The site on this target, an HTH cro/C1-type domain-containing protein, poses a problem of mixed chemistry. Small hydrophobic side chains lie among charged ones on its helices, with aspartates in the adjoining loops, so a binder must cover nonpolar surface while supplying partners for the polar groups it buries. The binder here is a nanobody. All structures and binding effects are computational predictions, with no experimental measurement behind them.

Target sequence: MQKPALTGQGSAPSDGQVTILPPDPDLTALRVVLARLRAERGWTFDELADHSGLARRTLIDLEHGRTTGSVTTWHTLAHTFDVPIEHFLSALCDDHTPPGTTTA

Starting nanobody: QVQLQESGGGLVQAGGSLRLSCAVSGSSVRLLVRGWYRQAPGKQREFVASIYHSGFTNYRDSVKGRFTISRDNAKNTVYLQMNSLKPEDTAVYYCNAMGLPRSSYYGLYYYWGQGTQVTVSS

A model of the two together, with the target as the first chain:
Amino acid sequence: MQKPALTGQGSAPSDGQVTILPPDPDLTALRVVLARLRAERGWTFDELADHSGLARRTLIDLEHGRTTGSVTTWHTLAHTFDVPIEHFLSALCDDHTPPGTTTA
Amino acid sequence: QVQLQESGGGLVQAGGSLRLSCAVSGSSVRLLVRGWYRQAPGKQREFVASIYHSGFTNYRDSVKGRFTISRDNAKNTVYLQMNSLKPEDTAVYYCNAMGLPRSSYYGLYYYWGQGTQVTVSS
Repeated sequence: MQKPALTGQGSAPSDGQVTILPPDPDLTALRVVLARLRAERGWTFDELADHSGLARRTLIDLEHGRTTGSVTTWHTLAHTFDVPIEHFLSALCDDHTPPGTTTA
Repeated sequence: QVQLQESGGGLVQAGGSLRLSCAVSGSSVRLLVRGWYRQAPGKQREFVASIYHSGFTNYRDSVKGRFTISRDNAKNTVYLQMNSLKPEDTAVYYCNAMGLPRSSYYGLYYYWGQGTQVTVSS
């Protein structure tokens, strides 16, 4: 839907409701971050499974994009790699402006 | 095509310093992480340092406190400041990056530079 062209000010909707939906999460960027952390440690998927307690298949599916993973899974991975949890979450906004960086 | 170009290598005495630079050209991809690996003769290539999209940095244990990775996003360049150099740091240093091509939404792409020699003499 185009911006409502009907307002005289151009900054506010005139007589219709405009709904701007949040951007989609960049799940591919999240997988890149996971893949690089594992590579930097020199870990195989078996070693990552041993360090994280997650099943080997779960880790392969995450890295290959077959699943997105639960909040619990990413919390476990952040602790396993000893990285801030927000390191993973910030990847979700790699292809758009992160929320909370624009003041009113 | 993305190309990574290293510079700043050379010969230095133990205890000395060098700064490596890695410039990116042909920006057709979003780079989520850039970093450095090194390879000494007869050894496997090993991770040295990385800087992620978030600003998070990671270091091989043996270089922590001596090496500092940084970036200048406006110049599309990453730097490795190497202080208190030791003969064990002698290697070819390779810039590396991982990212996503702008024309493709699938696949994990990584890129390597040609390498720059760092030689630390006793």

Numbering is sequential along each chain rather than by an antibody scheme. Every swap is in the binder and is made on the running best, initially the starting nanobody.

## Variant 1: CDR1

The p.Leu32Tyr variant is predicted to be a much weaker binder than the running best. Leu32 rests against target Ala29, Val32 and Asp94, whereas the variant cannot be placed reliably. A larger, more polar ring may be hard to seat there in this background. Leucine stays.

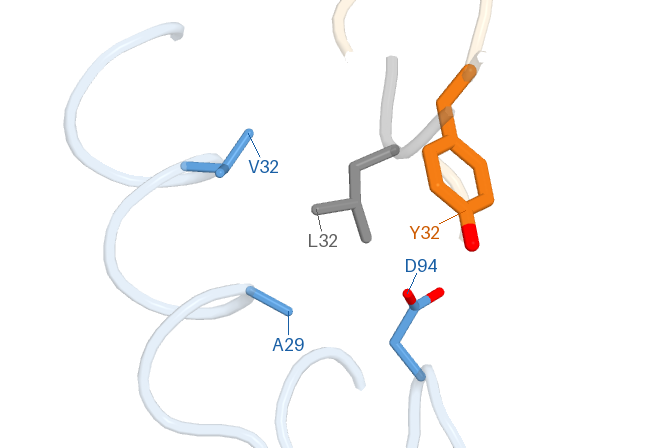
p.Leu32Tyr laid onto the earlier pose, with the old side chain gray, the new one orange and target Ala29, Val32 and Asp94 blue. Here and below, any dashes link polar atoms that lie close in one sampled model; the text goes by what most predictions agree on, which may be fewer bonds.

## Variant 2: CDR3

p.Tyr106Gly is expected to leave the binder about as potent as the running best. Neither tyrosine nor glycine keeps a consistent hold on the target, which plausibly makes the ring dispensable. The swap is not adopted.

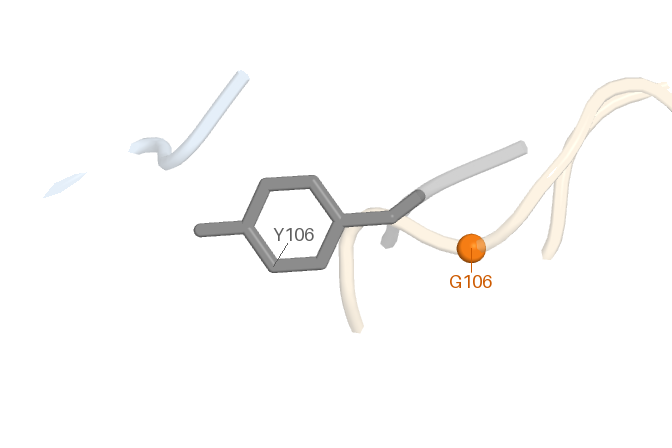
p.Tyr106Gly with the old binder laid onto the new pose and no target residue near enough to draw.

## Variant 3: CDR2

p.Ser54Gly pushes predicted binding essentially nowhere. Ser54 hydrogen-bonds to target His87, while glycine only grazes Asp94. Binder His53 and Phe56 gain contact with target Asp94 and Glu86, respectively, but binder Tyr52 loses packing against Leu37 and Glu40, and His53 loses its hydrogen bond to Ser90. Gains and losses may cancel, and serine stays.

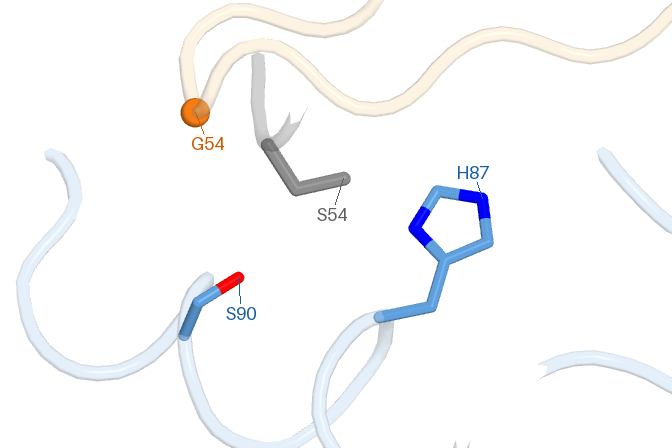
p.Ser54Gly with target His87 and Ser90.

## Variant 4: CDR2 and CDR3

p.Asn58Lys + p.Leu108Phe is modelled as probably a far worse binder. Beforehand, Asn58 hydrogen-bonds to target Glu40 and Leu108 lies against target Val32; afterwards, no dependable pose emerges. Lysine could in principle pair with glutamate, but its length or the bulk of phenylalanine may disturb the fit. Neither swap can be singled out, and both are dropped.

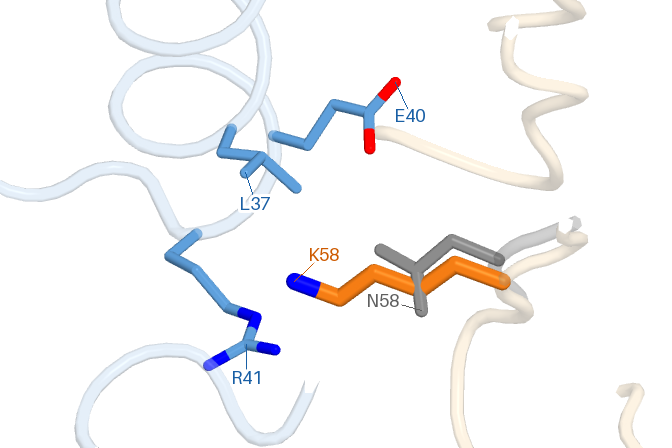
p.Asn58Lys laid onto the earlier pose, with target Leu37, Glu40 and Arg41.

## Variant 5: CDR2

The p.Tyr52Met variant is computed to bind far more weakly than the running best. Tyr52 contacts target Val33, Arg36, Leu37, Glu40 and His87, and hydrogen-bonds to Glu40. Flexible methionine has neither the flat ring nor the hydroxyl, which may be why its complex remains uncertain. Tyrosine stays.

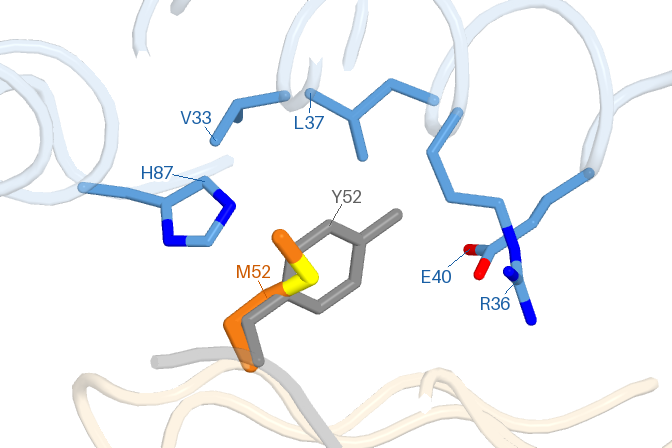
p.Tyr52Met laid onto the earlier pose, with target Val33, Arg36, Leu37, Glu40 and His87.

## Variant 6: CDR2

p.Asn58Thr is predicted to render the binder more potent than the running best. Threonine preserves the hydrogen bond to target Glu40 and adds packing against it, as suits a short side chain bearing both hydroxyl and methyl groups. Binder Ser50 gains a hydrogen bond to target Arg36, binder His53 moves its bond and packing from target Ser90 to Asp94, and binder Tyr52 leaves target Leu37. The benefit may therefore be spread across CDR2. This variant becomes the running best.

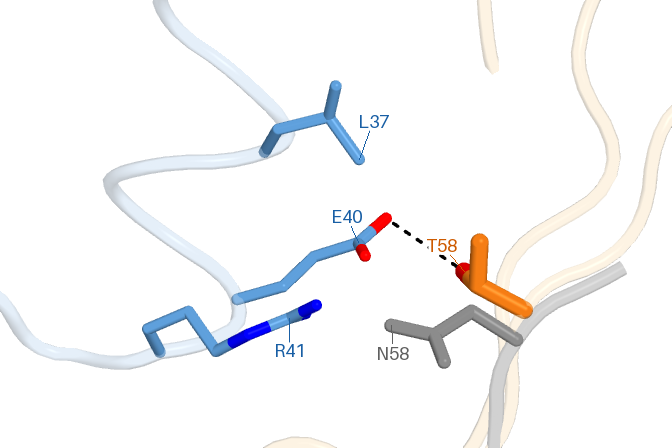
p.Asn58Thr with target Leu37, Glu40 and Arg41.

## Variant 7: CDR2

p.Tyr52Asn pushes predicted binding sharply downward. Tyrosine now lies against target Val33, Arg36 and His87 while bonding to Glu40; with asparagine, the binding arrangement is unresolved. An amide can donate hydrogen bonds, but presumably lacks the reach and surface to replace the ring. The swap is discarded.

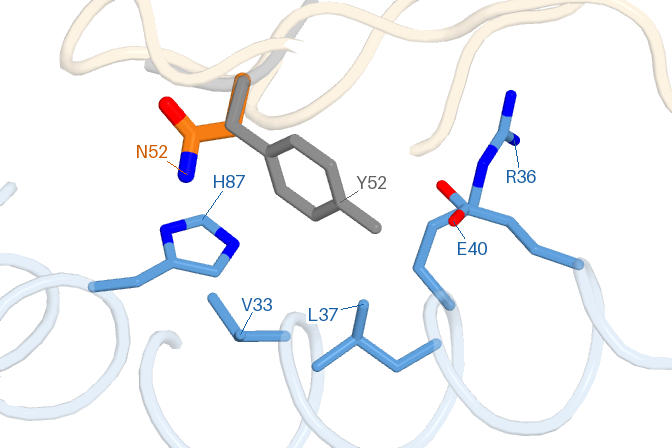
p.Tyr52Asn laid onto the earlier pose, with target Val33, Arg36, Leu37, Glu40 and His87.

## Variant 8: CDR1

For p.Leu32Ile, the prediction is a much worse binder. Leucine sits against target Ala29 and Val32, and its isomer yields no trustworthy placement. Since size and hydrophobicity hardly change, branching next to the backbone may be the difficulty. Leucine is retained.

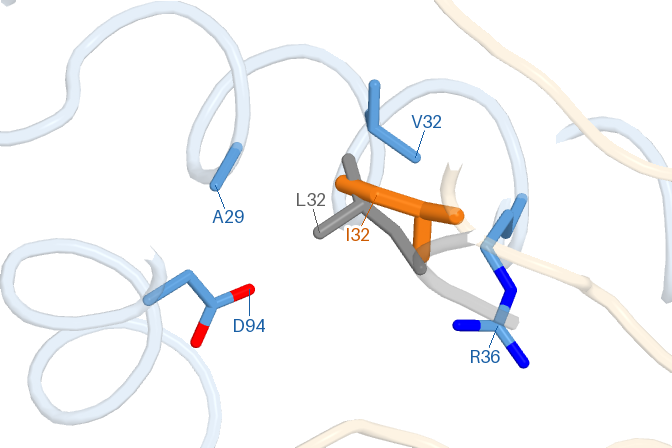
p.Leu32Ile with target Ala29, Val32, Arg36 and Asp94.

## Variant 9: CDR2

The p.Tyr52Val variant is expected to be a far weaker binder than the running best. No convincing complex forms in the model. Valine is probably too short to span target Val33, Arg36 and His87 as tyrosine does, and its side chain cannot hydrogen-bond to Glu40. It is not kept.

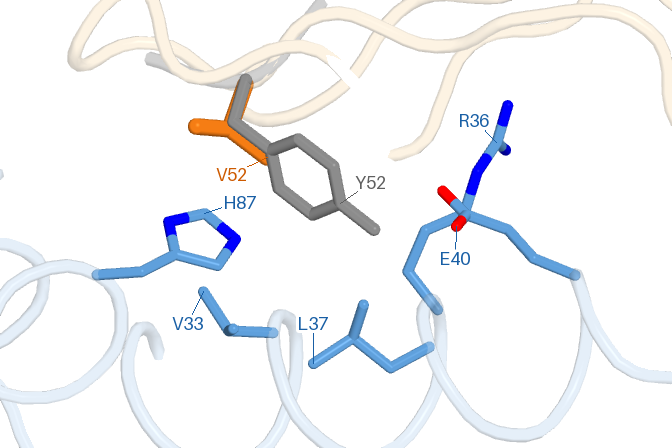
p.Tyr52Val laid onto the earlier pose, with target Val33, Arg36, Leu37, Glu40 and His87.

## Variant 10: CDR2

p.His53Ser may render the binder more potent, according to the prediction. Histidine both hydrogen-bonds to target Asp94 and presses against it, whereas serine keeps only the bond. A compact hydroxyl may serve this loop carboxylate with less crowding, although the contacts alone do not explain the gain. The swap joins Thr58 in the running best.

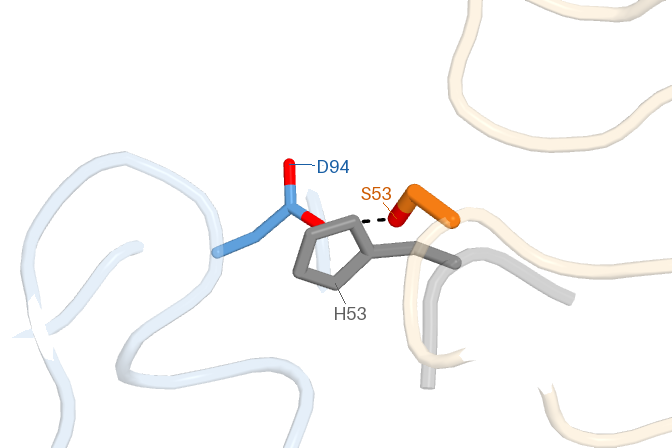
p.His53Ser with target Asp94.

## Variant 11: CDR1

p.Arg30Tyr drives computed binding steeply downward. Arg30 forms salt bridges with target Asp26 and Asp94, and the tyrosine variant has no well-defined pose. A neutral ring cannot offset these neighbouring negative charges, which likely accounts for the loss. Arginine stays.

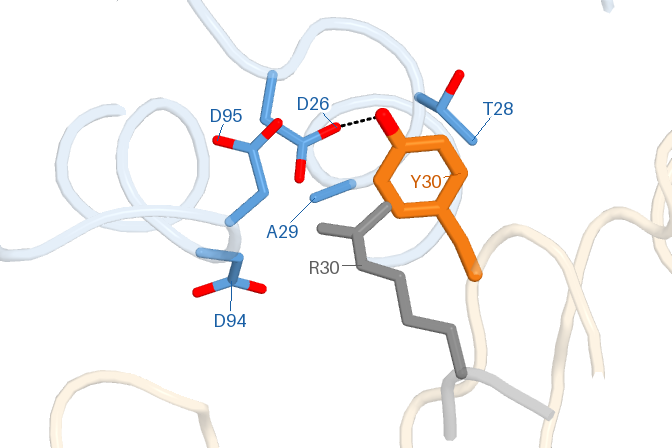
p.Arg30Tyr with target Asp26, Thr28, Ala29, Asp94 and Asp95.

## Variant 12: CDR2

p.Ser50Arg is modelled as probably a far worse binder. Serine hydrogen-bonds to target Arg36 and Glu40, while the arginine variant cannot be positioned with confidence. Any attraction to Glu40 may be outweighed by crowding and by repulsion from Arg36. Serine is retained.

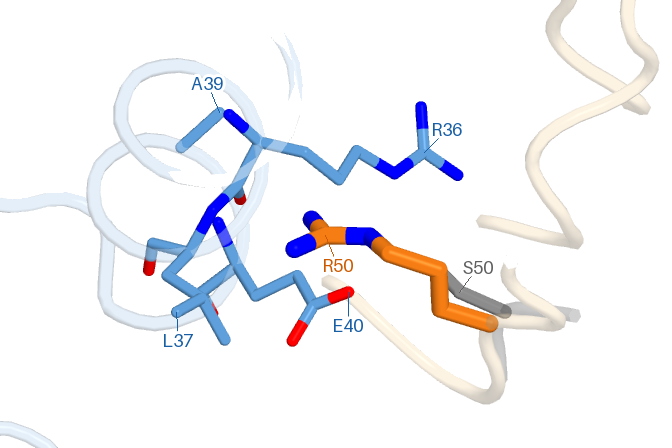
p.Ser50Arg laid onto the earlier pose, with target Arg36, Leu37, Ala39 and Glu40.

## Variant 13: CDR1 and CDR3

The p.Val33Glu + p.Leu108Val variant is predicted to bind much more weakly than the running best. Binder Val33 ordinarily lies against target Arg36, and binder Leu108 against target Val32, but the variant's pose is uncertain. Glutamate might bury a charge without forming a good ion pair, or the shorter valine might leave a gap. The effects cannot be separated, and neither swap is kept.

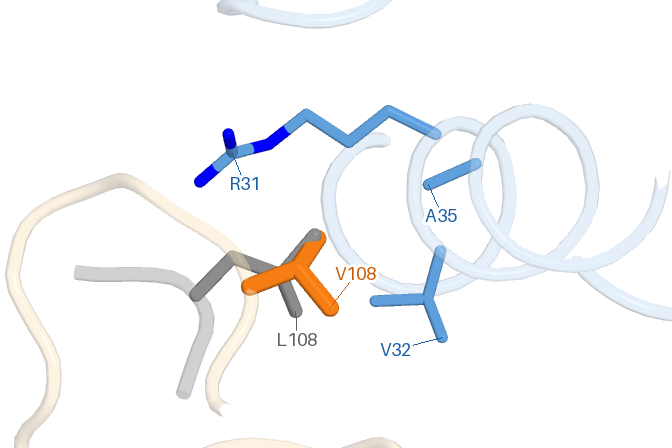
p.Leu108Val with target Arg31, Val32 and Ala35.

## Variant 14: CDR1 and CDR2

p.Arg34Leu + p.Ser50Asn is expected to render the binder far less potent. Position 34 only brushes target Arg36 with either side chain, and Asn50 retains the serine's hydrogen bonds to Arg36 and Glu40 while adding packing against Arg36. These contacts do not explain the decline, and neither swap is tested alone. Both are dropped.

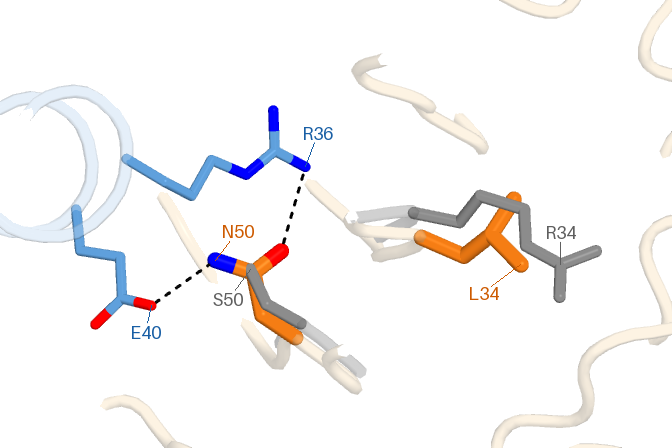
p.Arg34Leu + p.Ser50Asn with target Arg36 and Glu40.

## Variant 15: CDR2

p.Tyr52Phe pushes predicted binding downward. Phenylalanine preserves the contacts with target Val33, Arg36 and His87 but loses the hydrogen bond to Glu40. The penalty is milder than with methionine, asparagine or valine, suggesting that the ring secures the pose and the hydroxyl adds to it. Tyrosine stays.

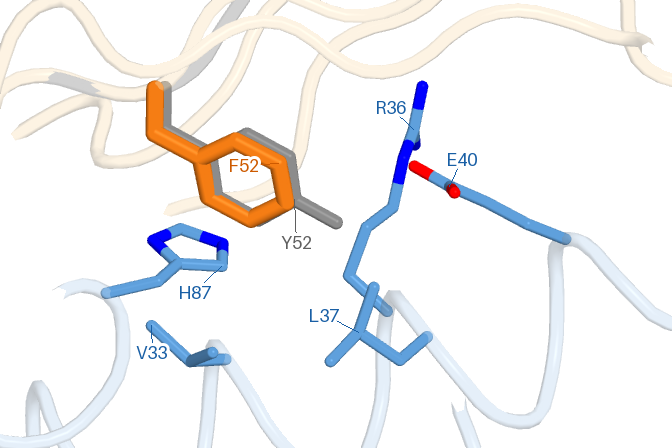
p.Tyr52Phe with target Val33, Arg36, Leu37, Glu40 and His87.

## Variant 16: CDR3

For p.Tyr106Gly + p.Tyr110Trp, the prediction is a better binder. Tyr110 only skims target Ala35, whereas tryptophan settles against Arg36 and Ala39, where a broad indole can cover the arginine chain and the alanine methyl. Position 106 gives up a backbone hydrogen bond to target Arg31 and has no lasting contact, and binder Leu32 regains target Asp94. Tryptophan is a plausible contributor, but it is never tested alone, and the neutral p.Tyr106Gly result comes from an earlier background. Both swaps enter the running best.

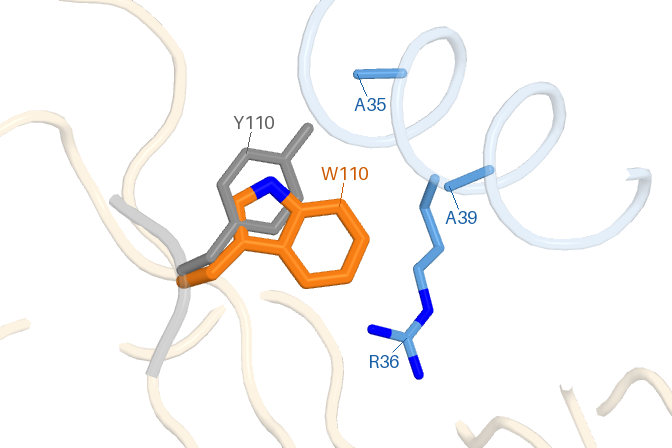
p.Tyr110Trp with target Ala35, Arg36 and Ala39.

## Variant 17: CDR1 and CDR3

The p.Leu32Tyr + p.Tyr109Ile variant is predicted to bind about as well as the running best. Tyr32 keeps leucine's contacts with target Ala29 and Val32 and trades Asp94 for Thr28, while position 109 has no persistent contact before or after. Binder Arg30 gains target Asp95, and binder Leu100 loses Thr28. The contrast with variant 1 suggests that tolerance of Tyr32 depends on context, whether the accumulated swaps or Ile109. Neither swap is adopted.

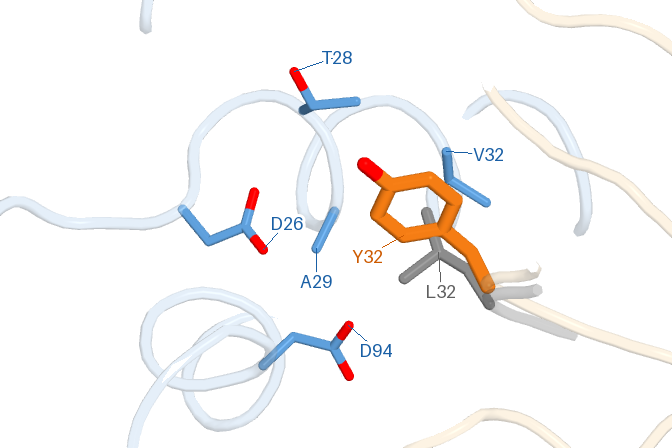
p.Leu32Tyr with target Asp26, Thr28, Ala29, Val32 and Asp94.

## The final design and what the target asks of a binder

The best design overall is variant 16, carrying p.His53Ser + p.Asn58Thr + p.Tyr106Gly + p.Tyr110Trp. It is predicted to bind far better than the starting nanobody, with a confidently modelled interface.

Final nanobody: QVQLQESGGGLVQAGGSLRLSCAVSGSSVRLLVRGWYRQAPGKQREFVASIYSSGFTTYRDSVKGRFTISRDNAKNTVYLQMNSLKPEDTAVYYCNAMGLPRSSYGGLYWYWGQGTQVTVSS

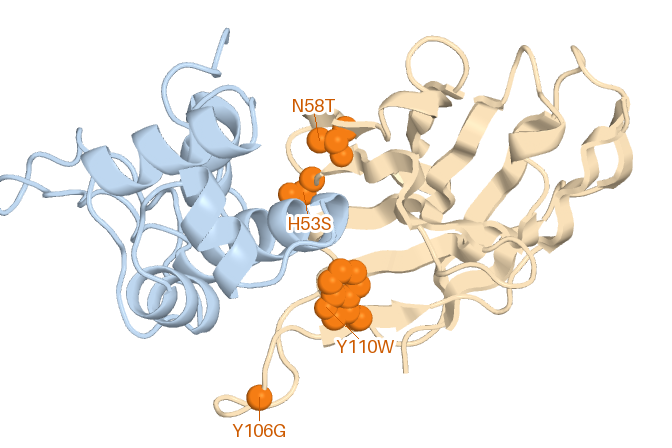
The whole final complex, with the target pale blue, the binder pale orange and side chains that differ from the start as orange spheres.

Around target Arg36 and Glu40, the predictions favor tyrosine at binder position 52, for both ring and hydroxyl, flanked by small hydroxyl side chains at 50 and 58. At the acidic loops, they favor a positive charge at binder position 30, bridging target Asp26 and Asp94, and a compact hydrogen-bond donor at 53.

Along the helix, the favored design presents nonpolar side chains: binder Leu32, Met98, Leu100 and Leu108 cover the stretch from target Thr28 to Arg36, and binder Val33 and Trp110 meet Arg36, with the tryptophan extending to Ala39. Binder Phe56 covers target Val83, Pro84 and His87, although it is never varied, like Met98 and Leu100. The side chains at binder positions 54, 106 and 109 appear less critical.

The predictions argue against replacing binder Tyr52, removing the charge of Arg30, or introducing arginine at 50 or isoleucine at 32. Tyrosine at 32 is tolerated only in some contexts. Complementary charge alone is a poor guide here, since every variant that adds one near target Arg36 or Glu40, alone or with another swap, is predicted to bind far worse.